# Replacements in a minibinder against an immunity protein 35 domain

A helical tyrosine, with both a ring to pack against and a hydroxyl for hydrogen bonding, marks the binding site on this target, an immunity protein 35 domain-containing protein from a Pseudonocardiaceae bacterium. All structures and binding effects described here are computed predictions, not experimental measurements.

Target sequence: MNLHVLDETLRRLGIPTTLVSLGSGVDSAWCVVPADSGSWEVYWLSQGTTYSHVVLDDEPTACYCLLGKLVYDQVLAGEFELPG

Starting binder sequence: MSKRERRRKLKRILKILLEILEEEEDEIRERLKKYKDDEVSGLFAEYFGDFFKAVRLLKAFLA

Here is the predicted structure of the unmutated complex.
Amino acid sequence: MNLHVLDETLRRLGIPTTLVSLGSGVDSAWCVVPADSGSWEVYWLSQGTTYSHVVLDDEPTACYCLLGKLVYDQVLAGEFELPG
Amino acid sequence: MSKRERRRKLKRILKILLEILEEEEDEIRERLKKYKDDEVSGLFAEYFGDFFKAVRLLKAFLA
């Protein structure tokens, strides 16, 4: 799993491309960004502040993390009695 | 969207998730174990859990 495959997968799942920014930080989006250390970061970015910020060891881990979050939140949360 | 259209969409989503698991399940589970044991990674374990929770819910709903 890498950013290219993640982007393709999200499109196939019908998740809005404007909800996600892969490779860079964009306001009002879930971001997956490489760090200088070789780590990878996942967060929601709003008005210069990061939320739900996690730092992960590598690109595949960050991709799986965001994929799971988005599928659950964007596709399933309202369908099954689960809180957001 | 009608109930039938929604059910068809959810079946398509489940198929895509199962294709990912067929190829990558062991990799995903091993990474989840690594971070579940790390106190700093509690939020990460929640997000990864959401992937497998989604698959379980879809299988139960569509069964």
């Amino acid at each position: 799993m890498n950013l290219h495959v993640l982007d393709e997968t999200l499109r196939r799942l019908g998740i809005p491309t404007t909800l996600v920014s892969l490779g860079s930080g964009v306001d009002s989006a879930w971001c997956v960004v490489p760090a200088d250390s070789g780590s990878w970061e996942v967060y929601w970015l709003s008005q210069g502040t990061t939320y739900s910020h996690v730092v992960l060891d590598d690109e595949p881990t960050a991709c799986y993390c965001l994929l799971g979050k988005l599928v659950y939140d964007q596709v399933l949360a309202g369908e099954f009695e689960l809180p957001g | 969207m009608s109930k039938r259209e929604r059910r068809r969409k959810l079946k398509r989503i489940l198929k895509i998730l199962l294709e990912i698991l067929e190829e990558e399940e062991d990799e995903i589970r091993e990474r989840l174990k690594k971070y579940k044991d790390d106190e700093v990674s509690g939020l990460f374990a929640e997000y990864f859990g959401d992937f497998f929770k989604a698959v379980r819910l879809l299988k139960a709903f569509l069964a």

The 63-residue binder meets the target with two helices. Each round alters the working design, meaning the best so far, and is compared with it. Replacements are always in the binder, and target residues are labelled as such.

## Contacts along both binder helices

Round 1 makes E27D in helix 1, where the glutamate grazes target Y64. Engagement will likely be preserved. The shorter aspartate hydrogen-bonds to that tyrosine without evident benefit, and E27 stays.

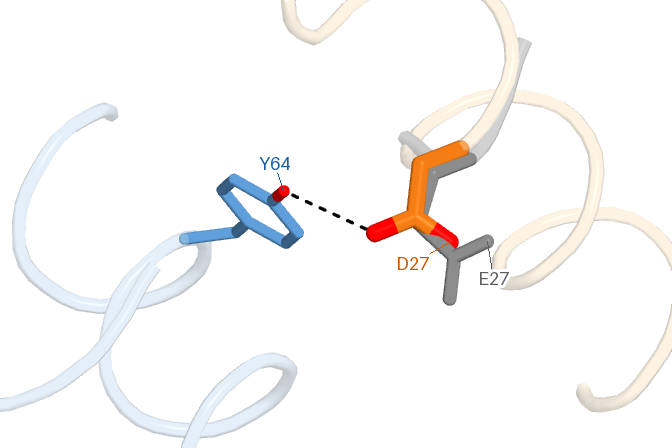
E27D beside target Y64, with the old side chain gray, the new one orange and target residues blue. Only one of the repeated predictions is pictured each time, with dashes for its possible hydrogen bonds; the description keeps to bonds found in a majority of the models.

Round 2 tests I20T in helix 1, where isoleucine only brushes target T9 and L67. Predicted binding stays put. Threonine brushes the same pair and target M1, so there may be little packing to lose. I20 remains.

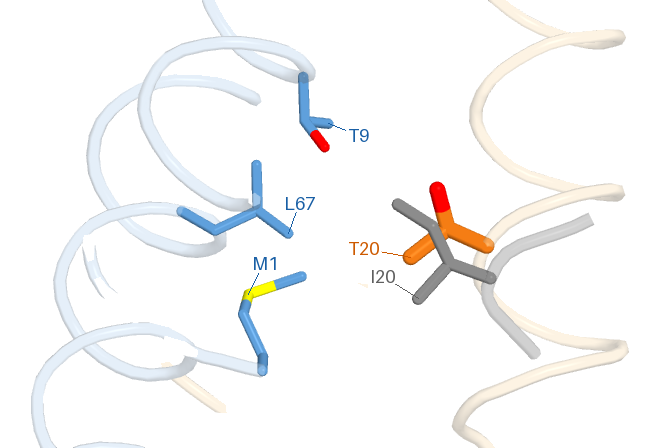
I20T with target M1, T9 and L67.

Round 3 introduces L43T in helix 2, where leucine rests on target S52 and V54. This seems not to matter for modelled binding. Threonine keeps the V54 contact, perhaps through its methyl group, but is not adopted.

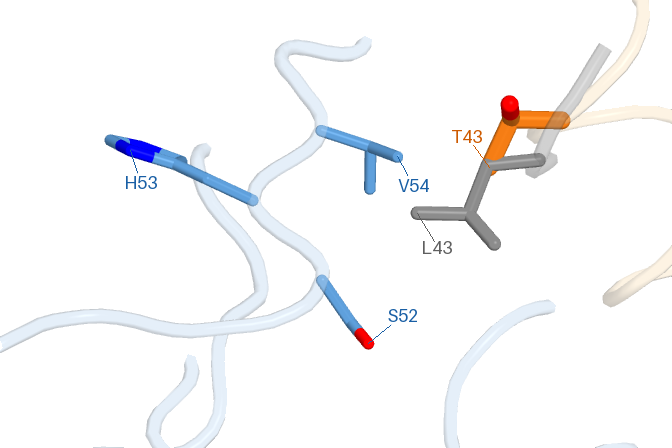
L43T with target S52, H53 and V54.

Round 4 combines F44L/F51R in helix 2. F44 lies against target L56, T61 and C65, and F51 against target L67 and G68. The variant is predicted to bind far worse, and no reliable pose emerges. Burying arginine's charge could be the cause, but the two effects cannot be separated. Both replacements are dropped.

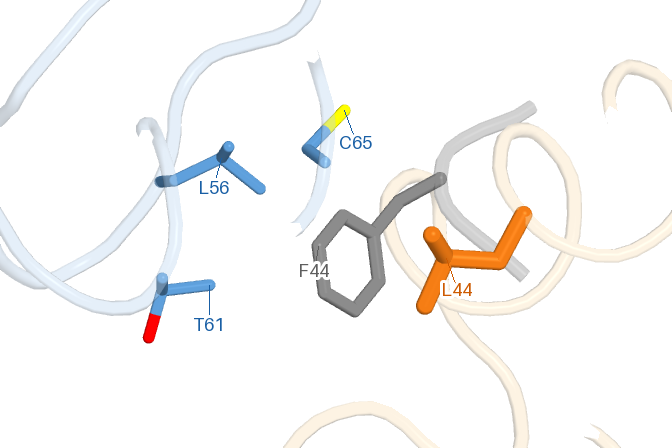
F44L, laid onto the earlier design's pose, with target L56, T61 and C65.

Round 5 places D50L in helix 2, where aspartate lies against target Y72. The result is likely on par with the working design. Leucine touches the same ring, suggesting that this contact does not need a charge. D50 stays.

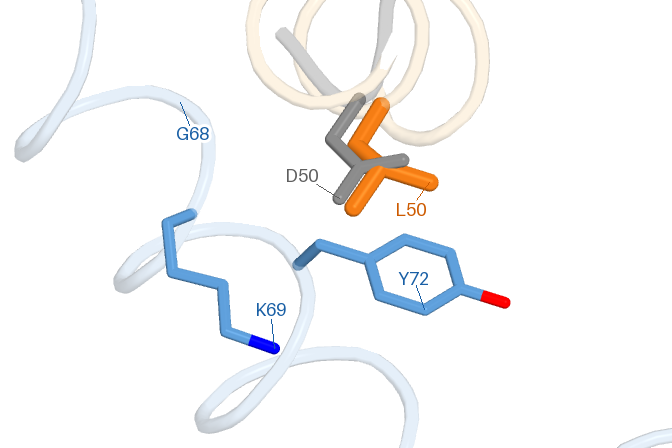
D50L with target G68, K69 and Y72.

## Helix 1 and the target's N-terminal helix

Round 6 makes I16E, where isoleucine packs against target R12 and L13. Engagement will likely be severely impaired, and the binder cannot be placed with confidence. Although glutamate could pair with the arginine, it presumably makes a poor substitute for nonpolar packing against the leucine. I16 stays.

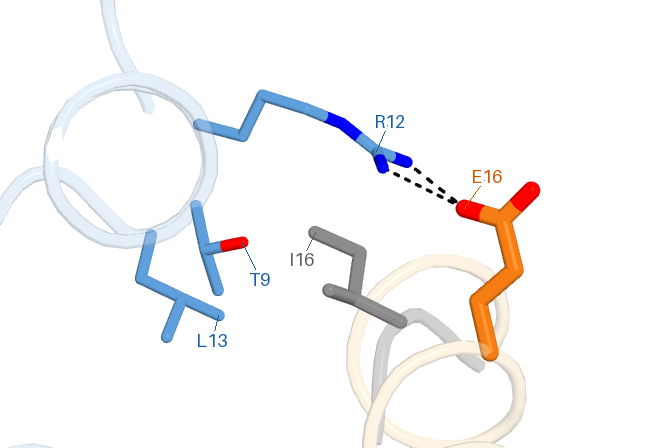
I16E with target T9, R12 and L13.

Round 7 tests E24F, where glutamate packs on and hydrogen-bonds to target Y64. Predicted binding goes up. Phenylalanine reaches target M1 and V5, while binder I20 settles against target T9. Covering this nonpolar patch probably outweighs the lost hydrogen bond. E24F joins the working design.

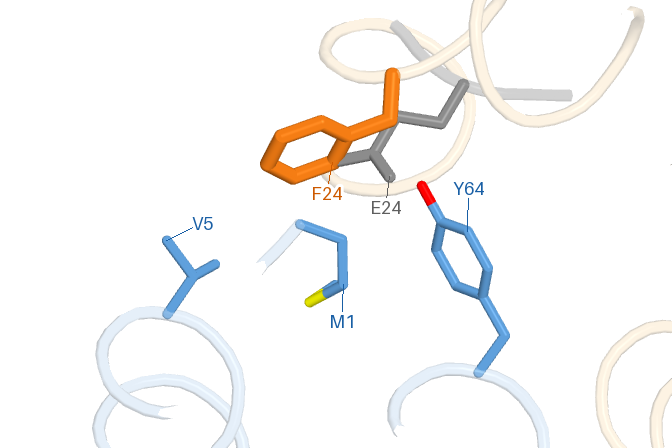
E24F with target M1, V5 and Y64.

## Around the target's strands and central helix

Round 8 introduces Y47S in helix 2, where tyrosine touches target V54, C65 and K69. This seems to make little difference to modelled binding. Serine retains only C65, implying that the tyrosine ring adds little overall. The replacement is not kept.

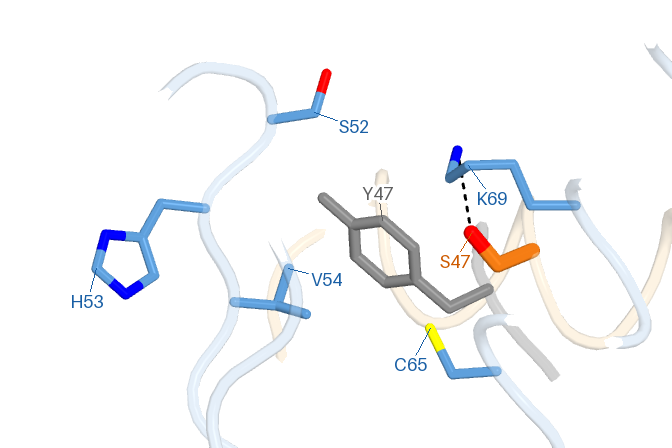
Y47S with target S52, H53, V54, C65 and K69.

Round 9 makes L17Q in helix 1, where leucine lies against target L13 and V71. The variant is predicted to bind worse. Glutamine still touches target L13 and hydrogen-bonds to its backbone, but loses V71. The pose shifts, and binder I13 and I16 lose packing. Leucine probably helps seat the helix on this nonpolar surface, and it stays.

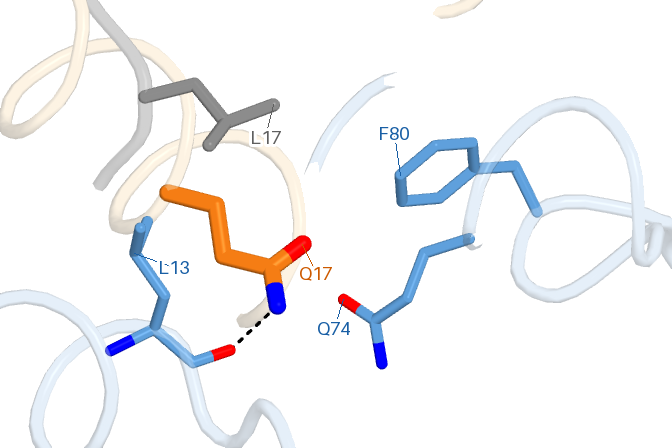
L17Q, with the old binder laid onto the new pose, near target L13, Q74 and F80.

Round 10 combines F44V/Y47W. F44 now has no consistent target contact, while Y47 touches target V54, C65 and K69. The result is likely a better binder than the working design. Valine fits against target V54, L56 and C65, and tryptophan spans target W30, V42, S52, C65 and K69. A small side chain may complement its larger neighbour, though this round cannot divide the credit. Both are carried forward.

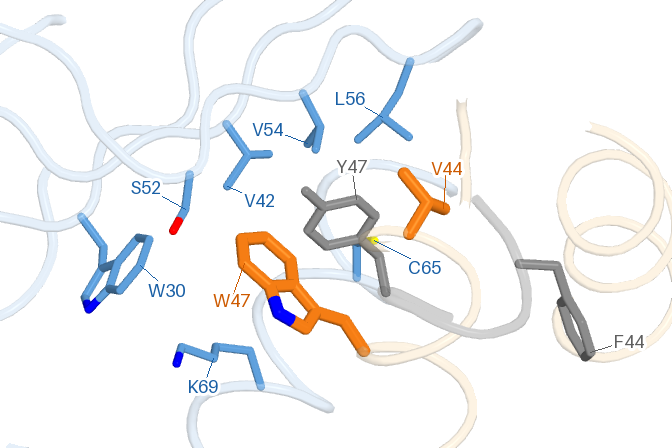
F44V/Y47W with target W30, V42, S52, V54, L56, C65 and K69.

Round 11 tests W47F, replacing the indole that extends to target W30, V42 and S52. Engagement will likely be impaired. Phenylalanine keeps only target C65 and K69. Together with the similar showing of tyrosine and serine, this suggests that reach matters more than aromatic character alone. W47 stays.

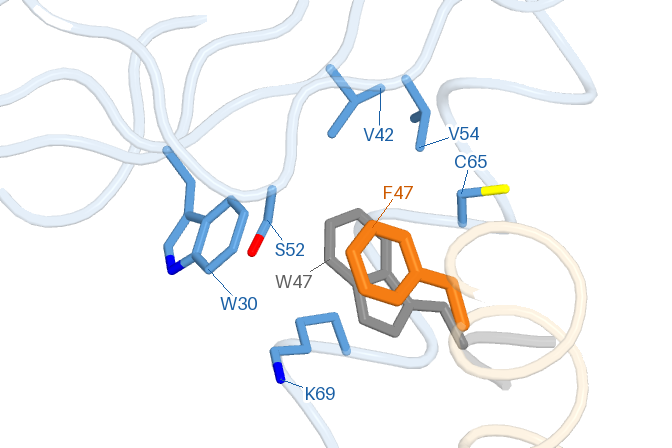
W47F with target W30, V42, S52, V54, C65 and K69.

## Helix 1 opposite target T9

Round 12 makes I20V, with isoleucine now packed against target T9. Predicted binding holds about level. Valine only skims target T9 and L67, but its nonpolar surface may suffice. I20 remains.

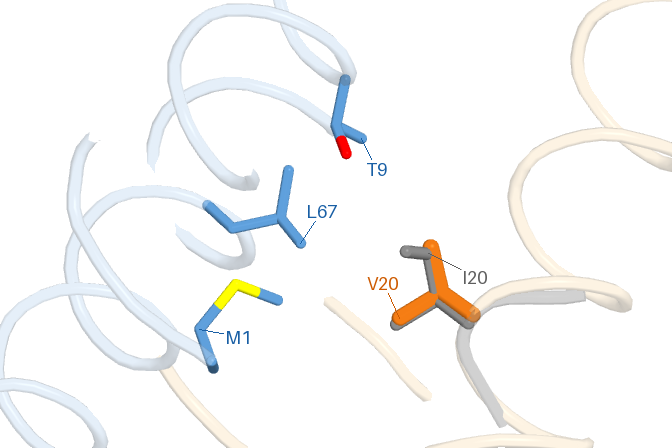
I20V with target M1, T9 and L67.

Round 13 revisits I20T, starting from that same contact with target T9. This time it seems to hurt modelled binding. Threonine lightly touches target M1, T9 and L67, as in round 2. Since similarly sized valine is tolerated, the hydroxyl may be the liability, perhaps because F24 now makes the surroundings less polar. I20 is retained.

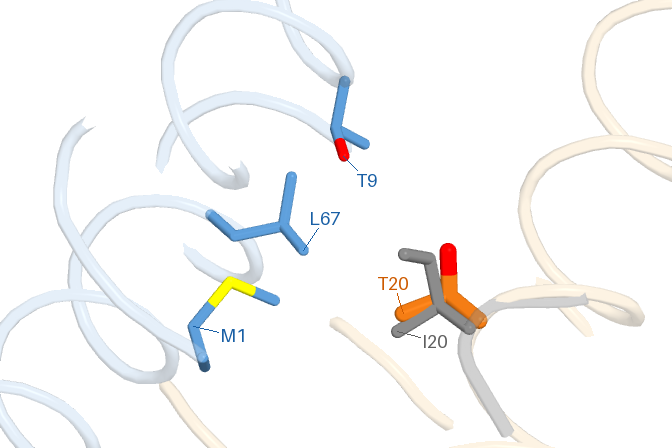
I20T with target M1, T9 and L67.

## Nonpolar positions across the two helices

Round 14 introduces F48L in helix 2, where phenylalanine presses on target T61, Y64 and C65. The variant is predicted to bind far better. Leucine keeps Y64 and C65 and gains no partner, so contacts alone do not explain the effect. The smaller side chain may simply fit more comfortably against the target helix. F48L is adopted.

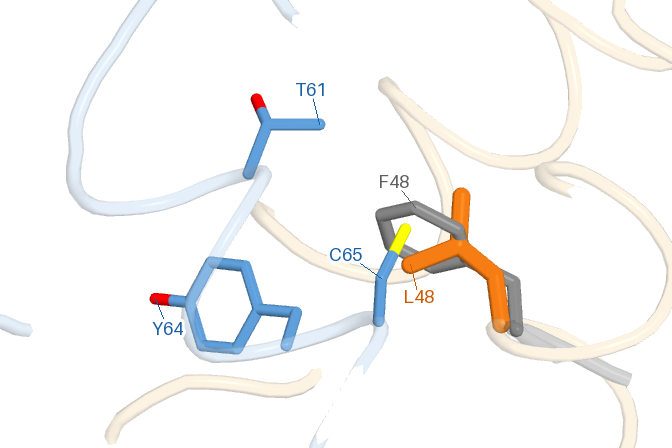
F48L with target T61, Y64 and C65.

Round 15 makes L14A in helix 1, where leucine has no lasting target contact. The result is likely a better binder than the working design. Alanine has no such contact either, but binder R12 gains a hydrogen bond to the backbone of target R12, I20 reaches target L67, and D50 meets target K69. The benefit is presumably indirect, perhaps through adjusted packing of the binder's helices. L14A is kept.

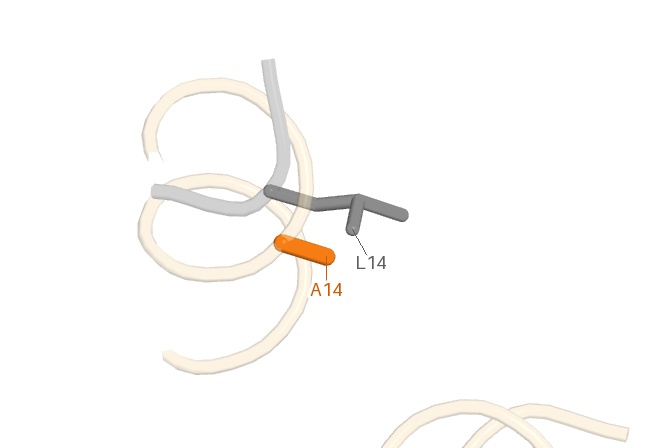
L14A, with no target residue close enough to be drawn.

Round 16 tests L58Y in helix 2, where leucine rests on target V75. Engagement will likely be greatly impaired. Tyrosine still touches V75, but binder R12 loses its backbone hydrogen bond, I13 leaves target Q74, and I20 leaves target L67. Despite some new packing elsewhere, the bulky ring may unsettle helix 1. L58 stays.

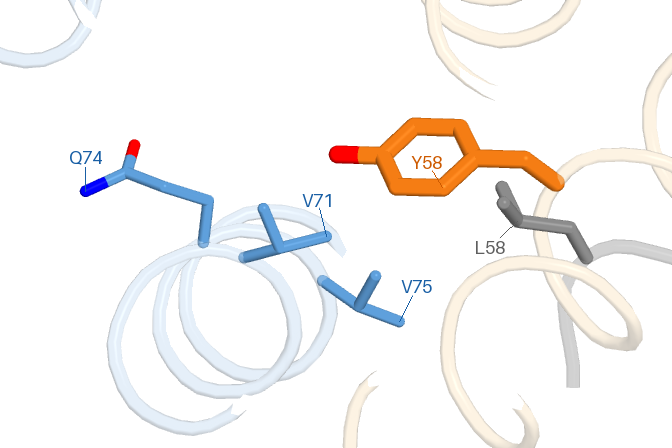
L58Y with target V71, Q74 and V75.

## What the predictions favor

The best design, from round 15, carries L14A/E24F/F44V/Y47W/F48L. It has a confidently modelled interface and is predicted to bind far better than the start.

Final binder sequence: MSKRERRRKLKRIAKILLEILEEFEDEIRERLKKYKDDEVSGLVAEWLGDFFKAVRLLKAFLA

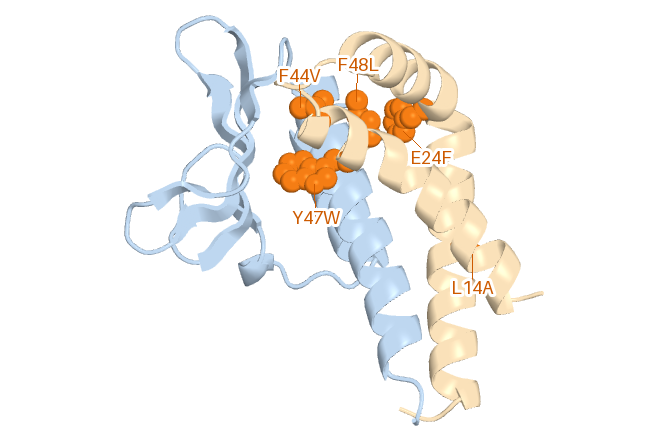
The final complex, with the target pale blue, the binder pale orange and side chains that differ from the start as orange spheres.

On helix 1, the predictions favor aliphatic side chains at 16 and 17 against target L13 and V71, isoleucine or valine at 20 near target T9, and phenylalanine at 24 over target M1, V5 and Y64. Alanine is preferred to leucine at 14, away from direct contact.

On helix 2, they favor carefully placed bulk. Tryptophan at 47, accompanied by valine at 44, reaches target W30 and V42, while leucine suits 48 against target Y64 and C65, and 58 against target V75. Salt bridges from binder E19, R31 and K34 to target R12, D58 and D57, respectively, appear in both the starting and final models, though none is tested directly. Positions 27, 43 and 50 tolerate the replacements tried.

The models argue against glutamate at 16, glutamine at 17, threonine at 20 in the later design, and the F44L/F51R pair. They also disfavor shrinking W47 to phenylalanine, or placing phenylalanine at 48 or tyrosine at 58, where leucine appears to fit better.